Side-chain swaps in a nanobody against an isochorismatase family protein

The target is an isochorismatase family protein from Coprobacillus cateniformis.

Target sequence: MLVYHLQTVIEKHYPNSFYETNLHHKLIESEITELVVCGMMTHIYIDTTVRAAKDYGYQITLISDGCATKDLEWNGVTLPATLIQNVYMASLNKKFANVILSSEIV

Starting nanobody, numbered sequentially: QVQLQESGGGLVQAGGSLRLSCAASGTSFSFSGMGWYRQAPGKERELVASITSRGRPKYADSVKGRFTISRDNAKNTVYLQMNSLKPEDTAVYYCAVNRAIIIAGAHLERYWGQGTQVTVSS

Predicted structure:
Amino acid sequence: MLVYHLQTVIEKHYPNSFYETNLHHKLIESEITELVVCGMMTHIYIDTTVRAAKDYGYQITLISDGCATKDLEWNGVTLPATLIQNVYMASLNKKFANVILSSEIV
Amino acid sequence: QVQLQESGGGLVQAGGSLRLSCAASGTSFSFSGMGWYRQAPGKERELVASITSRGRPKYADSVKGRFTISRDNAKNTVYLQMNSLKPEDTAVYYCAVNRAIIIAGAHLERYWGQGTQVTVSS
């Protein structure tokens, strides 16, 4: 039994992976309607890309323990990374993506 | 590493039925679309049926009502039940798995099986 593997890599220049790229076109060409999303940072690249993908109509699975963010500072107050991570996952879950743990992929 | 193993093809009389299976191994495709394509001699490969990770099927007009796609995520397997077969269904049938992983850019992948021959005699 043999497998032919074809891969296309699309680079981005902005947090939103769809903005000024051919990603949507390539997904249509490949007949892809479902996306798996992970990476960093949760509060920028993940947030913007997931919301854009939902607006295009994709089904999104977001791997929460495959995402990371950092402490943020606003007006001298440190916002812990764990709080930021939880807020963004809660905000994105159900409405925009199915948020799961990587253990659920296996 | 990734393997797609197809089975269930063969020779059948018109009006008959066949069930194709494709088991994927080497990675999980539980969150990816899976599907069947076919290619008859002298024709381009065409989508026959696809199914989302949540079980939503899509069919080519030429097979709608006769073919049923299903999947078993626990077994990482996709099936195609082909009923009321016609000679024009004769083709090599290919299993495919499509996934898009968005991590530091986008990675679009398609995996193909080697194909299984389905021949429908009149």

All structures and effects of swaps here are computed predictions, not measurements.

How does the candidate with G33Y in CDR1 and R99E and I101S in CDR3 compare with the starting design?

Prediction: It probably falls far short. The G33 backbone hydrogen-bonded to target E34, while R99 and I101 grazed target I32 and V36. The candidate has no reliable pose. Tyrosine may crowd the glycine's site, or the new glutamate may repel target E34.

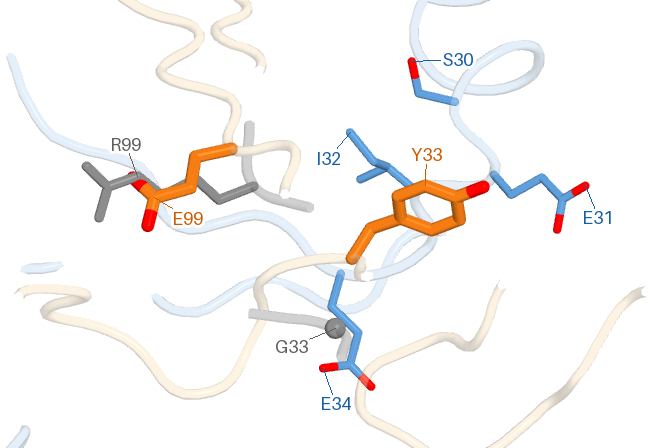
G33Y and R99E near target I32 and E34, with old side chains gray, new ones orange and target residues blue. Dashes in these pictures mark polar contacts in a single prediction; the text goes by what most predictions agree on, which may be fewer bonds.

Before the CDR3 swaps I102L, L108I, R110K and Y111R go on the order sheet, would they hurt binding?

Prediction: Yes, badly, and no trustworthy complex forms. Binder I102, L108 and R110 all paired with target backbone. I102 also lay against target L35, V37 and T49, L108 against target K26, L27 and I32, and Y111 against target V3 and H5. Any of the four could be responsible.

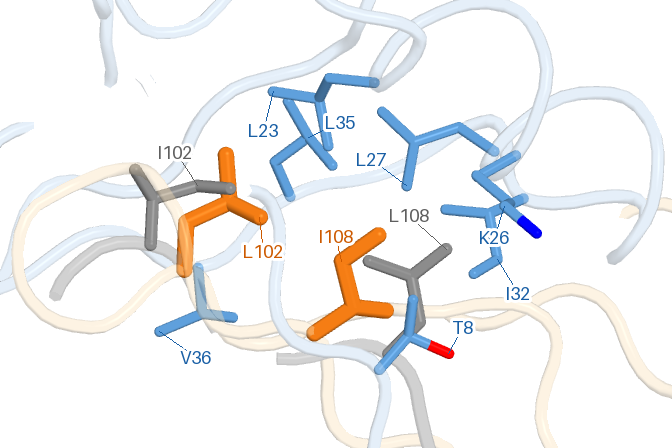
L108I and I102L among target L23, L27, I32 and L35.

Do S28T in CDR1 and A106V in CDR3 favour or disfavour binding?

Prediction: They strongly disfavour it, leaving the pose uncertain. S28 touched target V106, while A106 paired backbones with target I10 and rested against target L23. Both swaps add a branch beside the backbone, for which one site may lack room.

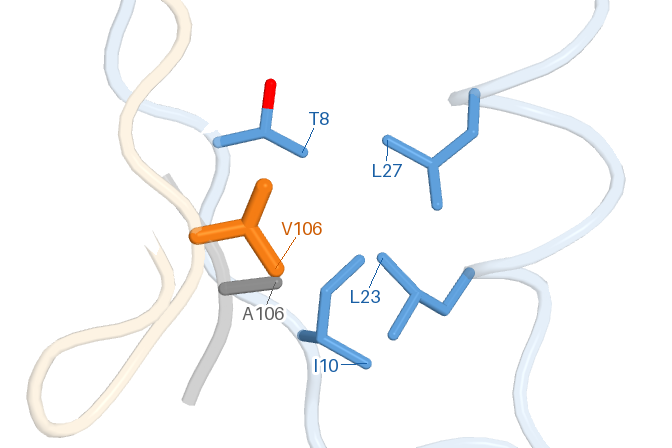
A106V beside target T8, I10, L23 and L27.

How does the candidate with H107Y and L108A in CDR3 measure up?

Prediction: It probably trails the incumbent, still the starting design, by a wide margin. H107 hydrogen-bonded to target Q7, and L108 covered target K26, L27 and I32. No dependable pose shows the new contacts, but alanine plausibly leaves that largely hydrophobic patch underfilled.

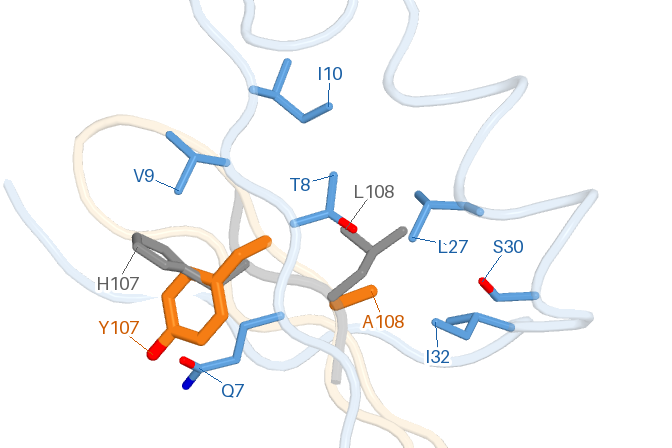
L108A and H107Y near target Q7, V9, L27 and I32.

Would F31L in CDR1 with R99K and Y111F in CDR3 hurt binding?

Prediction: Yes, binding suffers. F31 lay across target T61, I100, E104 and I105, whereas leucine only brushes target E34. F111 keeps target V3 but loses target H5. K99 gains a salt bridge to target E34, but binder G33 and Y37 lose hydrogen bonds, so the losses apparently dominate.

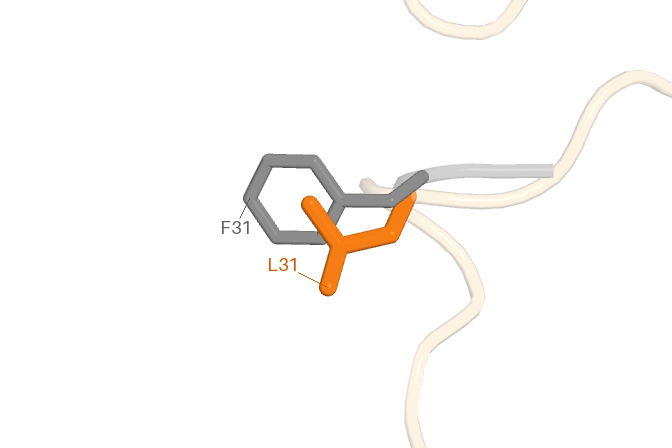
F31L, with the old binder laid onto the new pose and no target residue near enough to draw.

Do I103G and H107R in CDR3 favour binding?

Prediction: They do, and this candidate becomes the incumbent. Glycine gives up most of the isoleucine's contact with target C38, and arginine loses the histidine's hydrogen bond to target Q7. Binder I102 newly reaches target L23, perhaps because the loop settles differently, but the contacts explain the gain poorly.

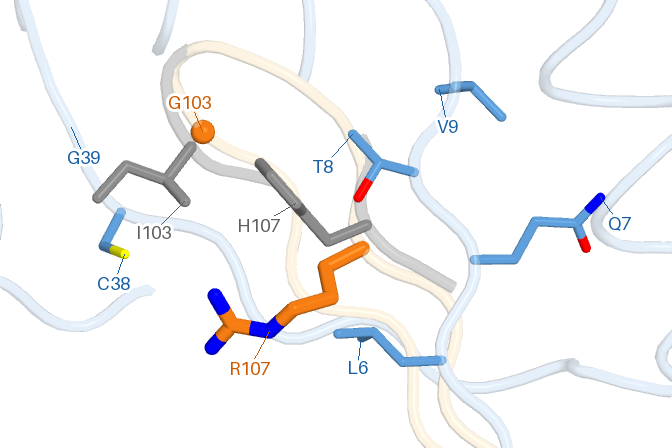
H107R and I103G near target Q7, V9 and C38.

How does F31L in CDR1 with N98T, G105S and L108I in CDR3 compare with the incumbent?

Prediction: It probably does better, and all four swaps carry forward. L31 keeps target T61 and I105 and trades target I100 for V36. T98 still meets target I32, and S105 skims the target's loop around I10. I108 retains the leucine's patch and adds backbone pairing with target T8. F31L and L108I both appeared in losing candidates, so a group's result does not judge each member.

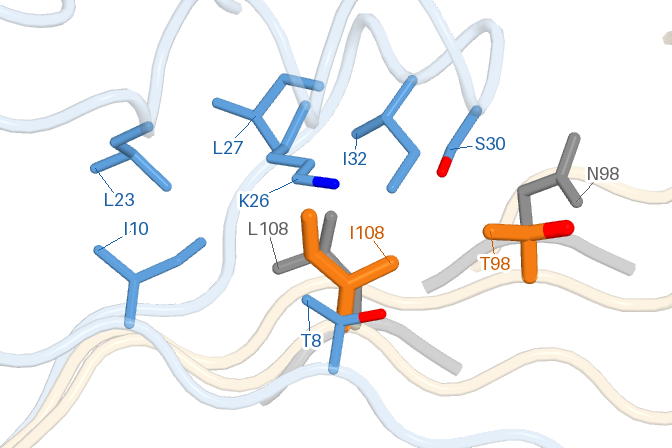
L108I and N98T near target T8, K26, L27 and I32.

Would ordering L31R in CDR1, R54V in CDR2 and T98S in CDR3 cost any binding?

Prediction: Yes, binding weakens. R31 makes only glancing contacts in place of the leucine's packing against target V36, T61 and I105, which suggests that this patch prefers a nonpolar partner. V54 remains peripheral. S98 keeps target I32, but binder I108 loses it.

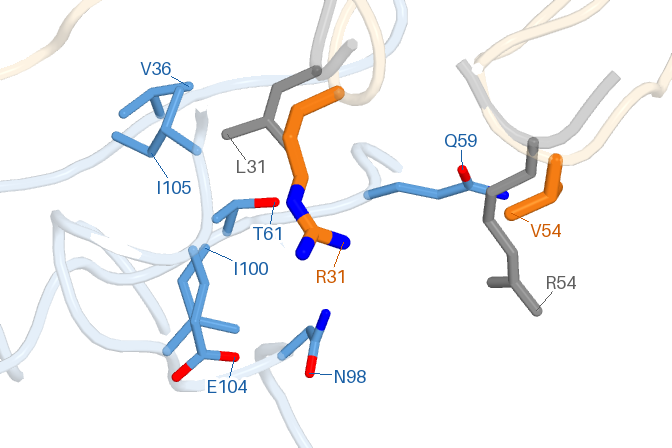
L31R and R54V near target V36, Q59, T61 and I105.

Does L31R in CDR1 with G103N and R107K in CDR3 favour or disfavour binding?

Prediction: It disfavours binding sharply. R31 again abandons the leucine's partners, reaching only target I100. N103 adds contacts with target Y45 and C38, and K107 stays as loosely engaged as the arginine. L31R is a suspect in both losses, though it is never tried alone.

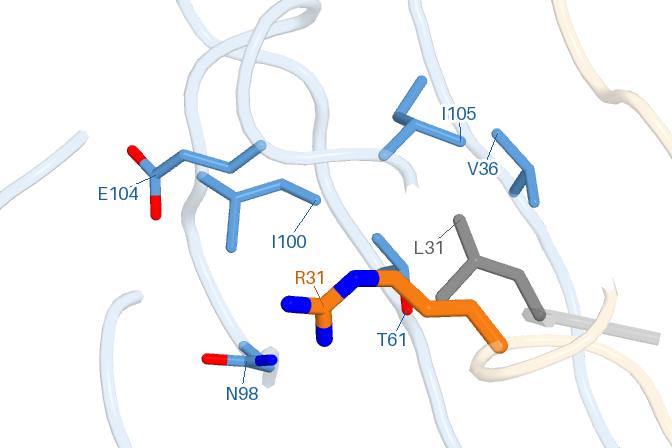
L31R near target V36, T61, I100 and I105.

How does the candidate with G33T in CDR1 and R99I and E109D in CDR3 fare?

Prediction: It probably beats the incumbent, and takes its place. All three positions previously made only faint contact. Now T33 hydrogen-bonds to target E34, I99 rests against target V36, and D109 hydrogen-bonds to target H5 and Q7. Matching polar with polar and nonpolar with nonpolar plausibly outweighs binder I102 losing its packing with target L35 and V37.

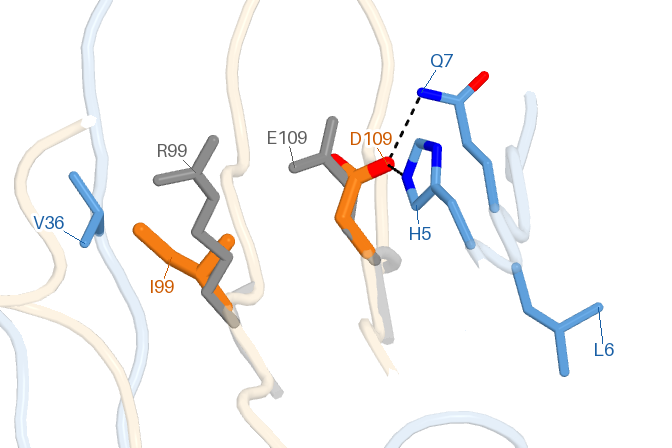
E109D and R99I beside target H5, Q7 and V36.

Would S32N in CDR1 and R56N in CDR2 hurt binding?

Prediction: No, they are essentially neutral, and the incumbent stays. Position 32 hardly reaches target E34 with either side chain. N56 turns a glancing contact with target Q59 into a hydrogen bond, while binder T33 loses its packing with target I32. These changes may cancel.

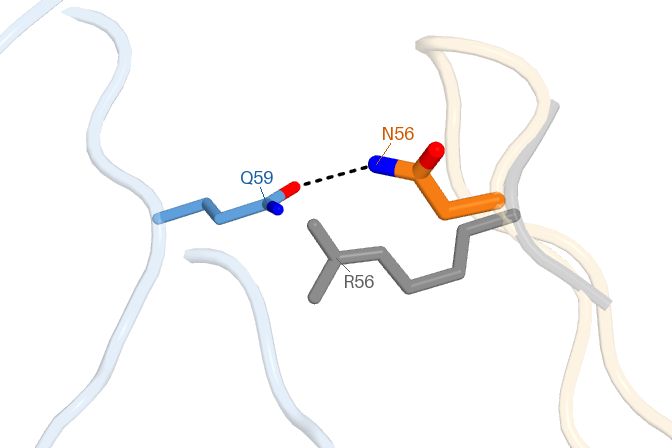
R56N next to target Q59.

Do R54F and K58N in CDR2 with G103S in CDR3 favour binding?

Prediction: They do, giving a new incumbent. R54 packed only against target N98, whereas the phenyl ring also covers target Q59 and I60, a broader fit that may help. N58 stays marginal, and S103 trades a backbone hydrogen bond with target K12 for contact with target C38. Binder T52 and R56 gain hydrogen bonds to target Q59 and T33 respectively.

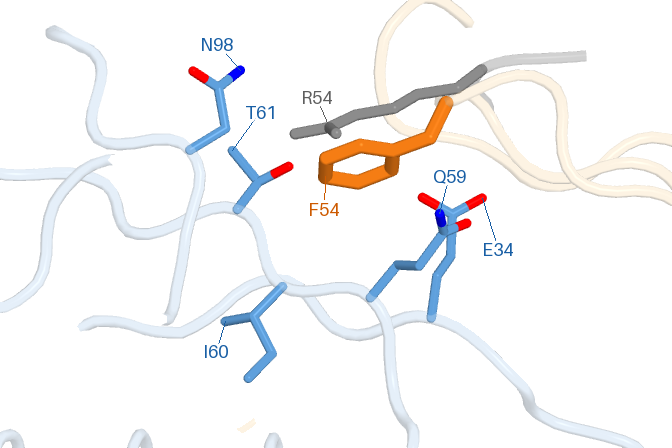
R54F against target Q59, I60 and N98.

How do I99F, R107P and R110Y in CDR3 affect the binder?

Prediction: It probably drops far below the incumbent, with no credible pose. R110 paired with target Y4, hydrogen-bonded to the backbone of target S30 and formed a salt bridge with target E31, which tyrosine cannot do. Phenylalanine may also crowd target V36, and proline may distort the strand at the lightly engaged position 107.

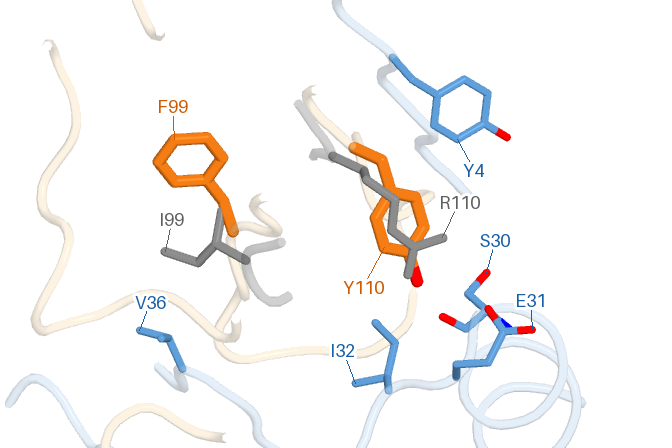
R110Y and I99F laid onto the earlier design's pose, near target Y4, S30, E31 and V36.

Before F54Q in CDR2 and S105D in CDR3 are ordered, would they hurt binding?

Prediction: Yes, binding suffers. Q54 keeps target Q59 and hydrogen-bonds to target T61, but loses the ring's hold on target I60 and N98. D105 sits more closely against target V9 than serine did. The new hydrogen bond may be a poor trade for aromatic packing.

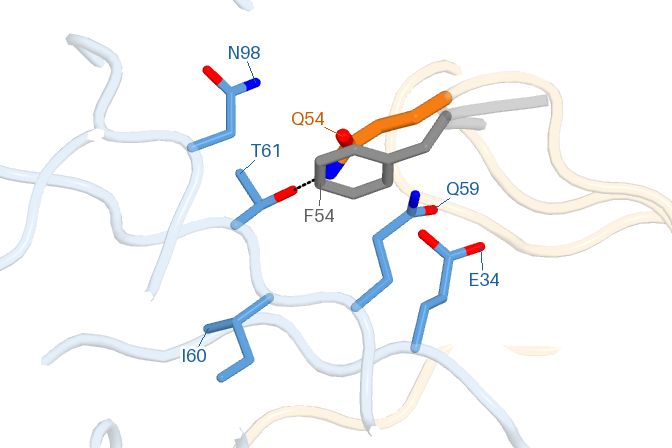
F54Q near target Q59, I60, T61 and N98.

Do F54R in CDR2 with A100P and S105G in CDR3 favour or disfavour binding?

Prediction: They disfavour it. Arginine gives up target I60, again hinting that the ring matters, and G105 remains marginal. P100 keeps its backbone pairing with target V36 and adds contact with target E34 and L35, but binder L31 loses target T61 and binder I99 loses target V36.

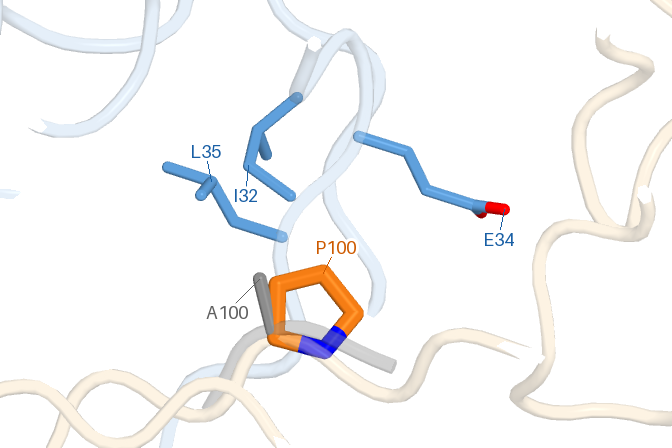
A100P beside target I32, E34 and L35.

How does the candidate with S28D and S30T in CDR1 and S103E and R107K in CDR3 compare?

Prediction: It probably underperforms the incumbent. D28 loses the serine's hydrogen bond to the backbone of target V106, though T30 gains one to target I105. E103 keeps target C38 and adds a backbone bond to target K12, and K107 settles against target V9. These mixed changes reveal no clear cause.

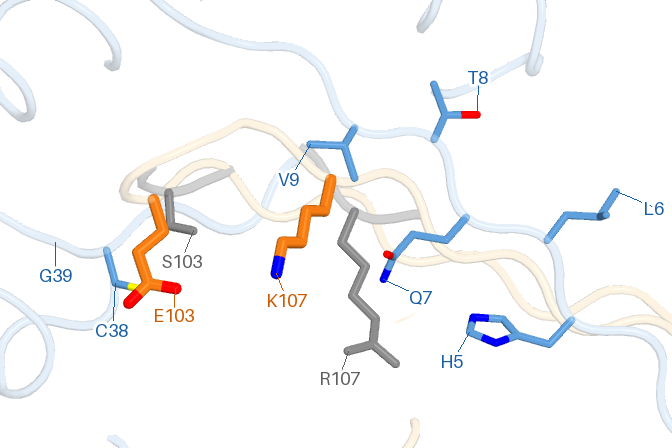
S103E and R107K near target Q7, V9 and C38.

Would F29R in CDR1, R56H in CDR2 and S103L in CDR3 hurt binding?

Prediction: Yes, binding weakens. R29 engages target V106 where phenylalanine had no lasting contact, and L103 touches target C38 as serine did. H56 keeps target Q59 but loses the arginine's hydrogen bonds to the backbone of target T33 and G57, possibly because it is too short.

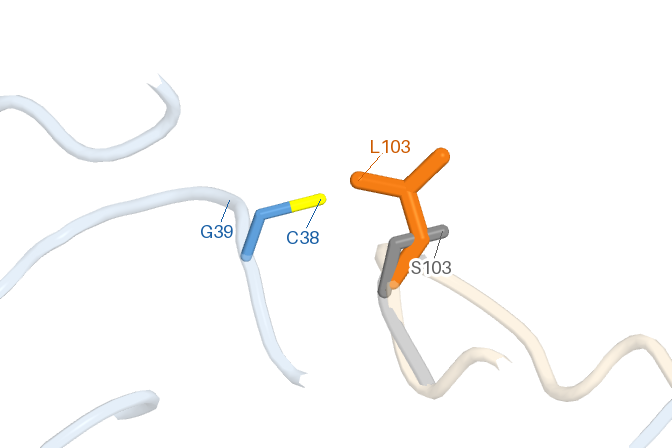
S103L beside target C38 and G39.

Do T52G in CDR2 with I102P and R107T in CDR3 favour binding?

Prediction: They disfavour it. G52 loses the threonine's packing with target E34 and hydrogen bond to target Q59, while T107 gains contact with target Q7. P102 still finds nonpolar partners but no longer pairs with the backbone of target V36 and C38. Proline lacks an amide hydrogen, which may account for part of that loss.

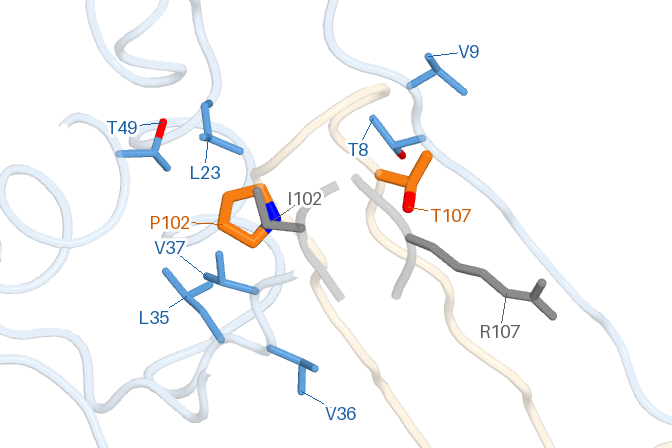
I102P and R107T near target V9, L35, V36 and V37.

How does the candidate with S28F in CDR1, S53G in CDR2 and I99V in CDR3 measure up?

Prediction: It probably does far worse than the incumbent. F28 exchanges a hydrogen bond to target V106 for packing against target I105. G53 keeps the backbone bond to target E34 but has no hydroxyl for the other. V99 loses target V36, perhaps for lack of reach. These losses may compound.

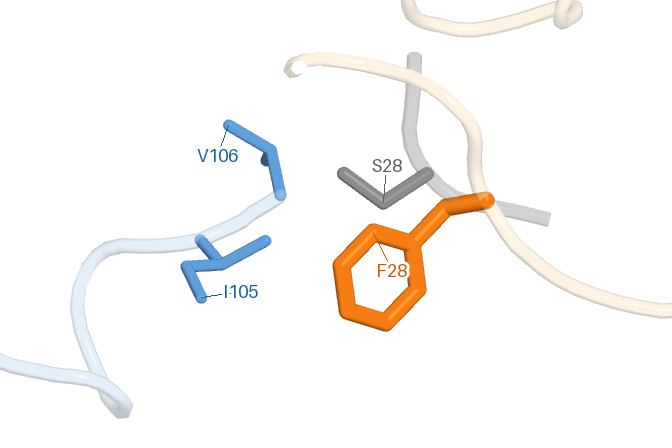
S28F near target I105 and V106.

The best design overall is the candidate that introduced R54F, K58N and G103S. It is predicted to bind far better than the start, with a confidently modelled interface.

Final sequence: QVQLQESGGGLVQAGGSLRLSCAASGTSFSLSTMGWYRQAPGKERELVASITSFGRPNYADSVKGRFTISRDNAKNTVYLQMNSLKPEDTAVYYCAVTIAIISASARIDRYWGQGTQVTVSS

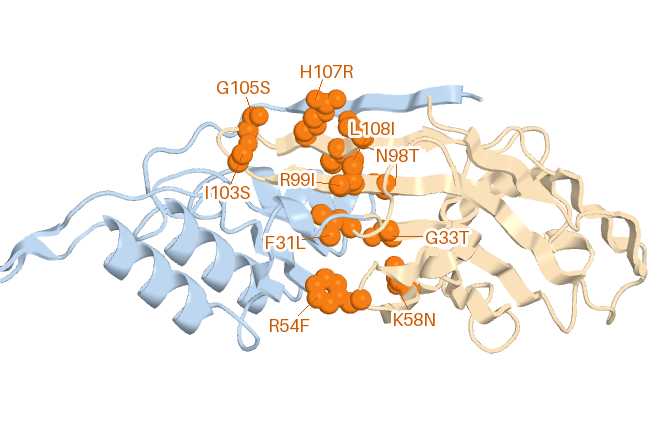
The final complex, with the target pale blue, the binder pale orange and side chains that differ from the start as orange spheres.

What does this target want from a binder? The predictions favour a CDR3 that pairs backbones with two target strands. Binder A100 and I102 follow target V36 and C38. Binder A106, I108, R110 and framework W112 follow target T8, L6, Y4 and L2, a register shifted by two residues from the start.

The favoured side chains are aliphatic at binder positions 31, 99, 102 and 108, aromatic at 54, and small at 103 and 106. Binder T33 and S53 supply hydroxyls for target E34, T52 bonds to target Q59, and D109 to target H5. Long arginines at binder 56 and 110 reach target backbone, with R110 also countering the charge of target E31.

The predictions argue against arginine at binder 31, proline at 102 or 107, bulk at 33 or 106, and trimming 52, 53, 99 or 108. Because every candidate combines swaps, each of these preferences remains an inference.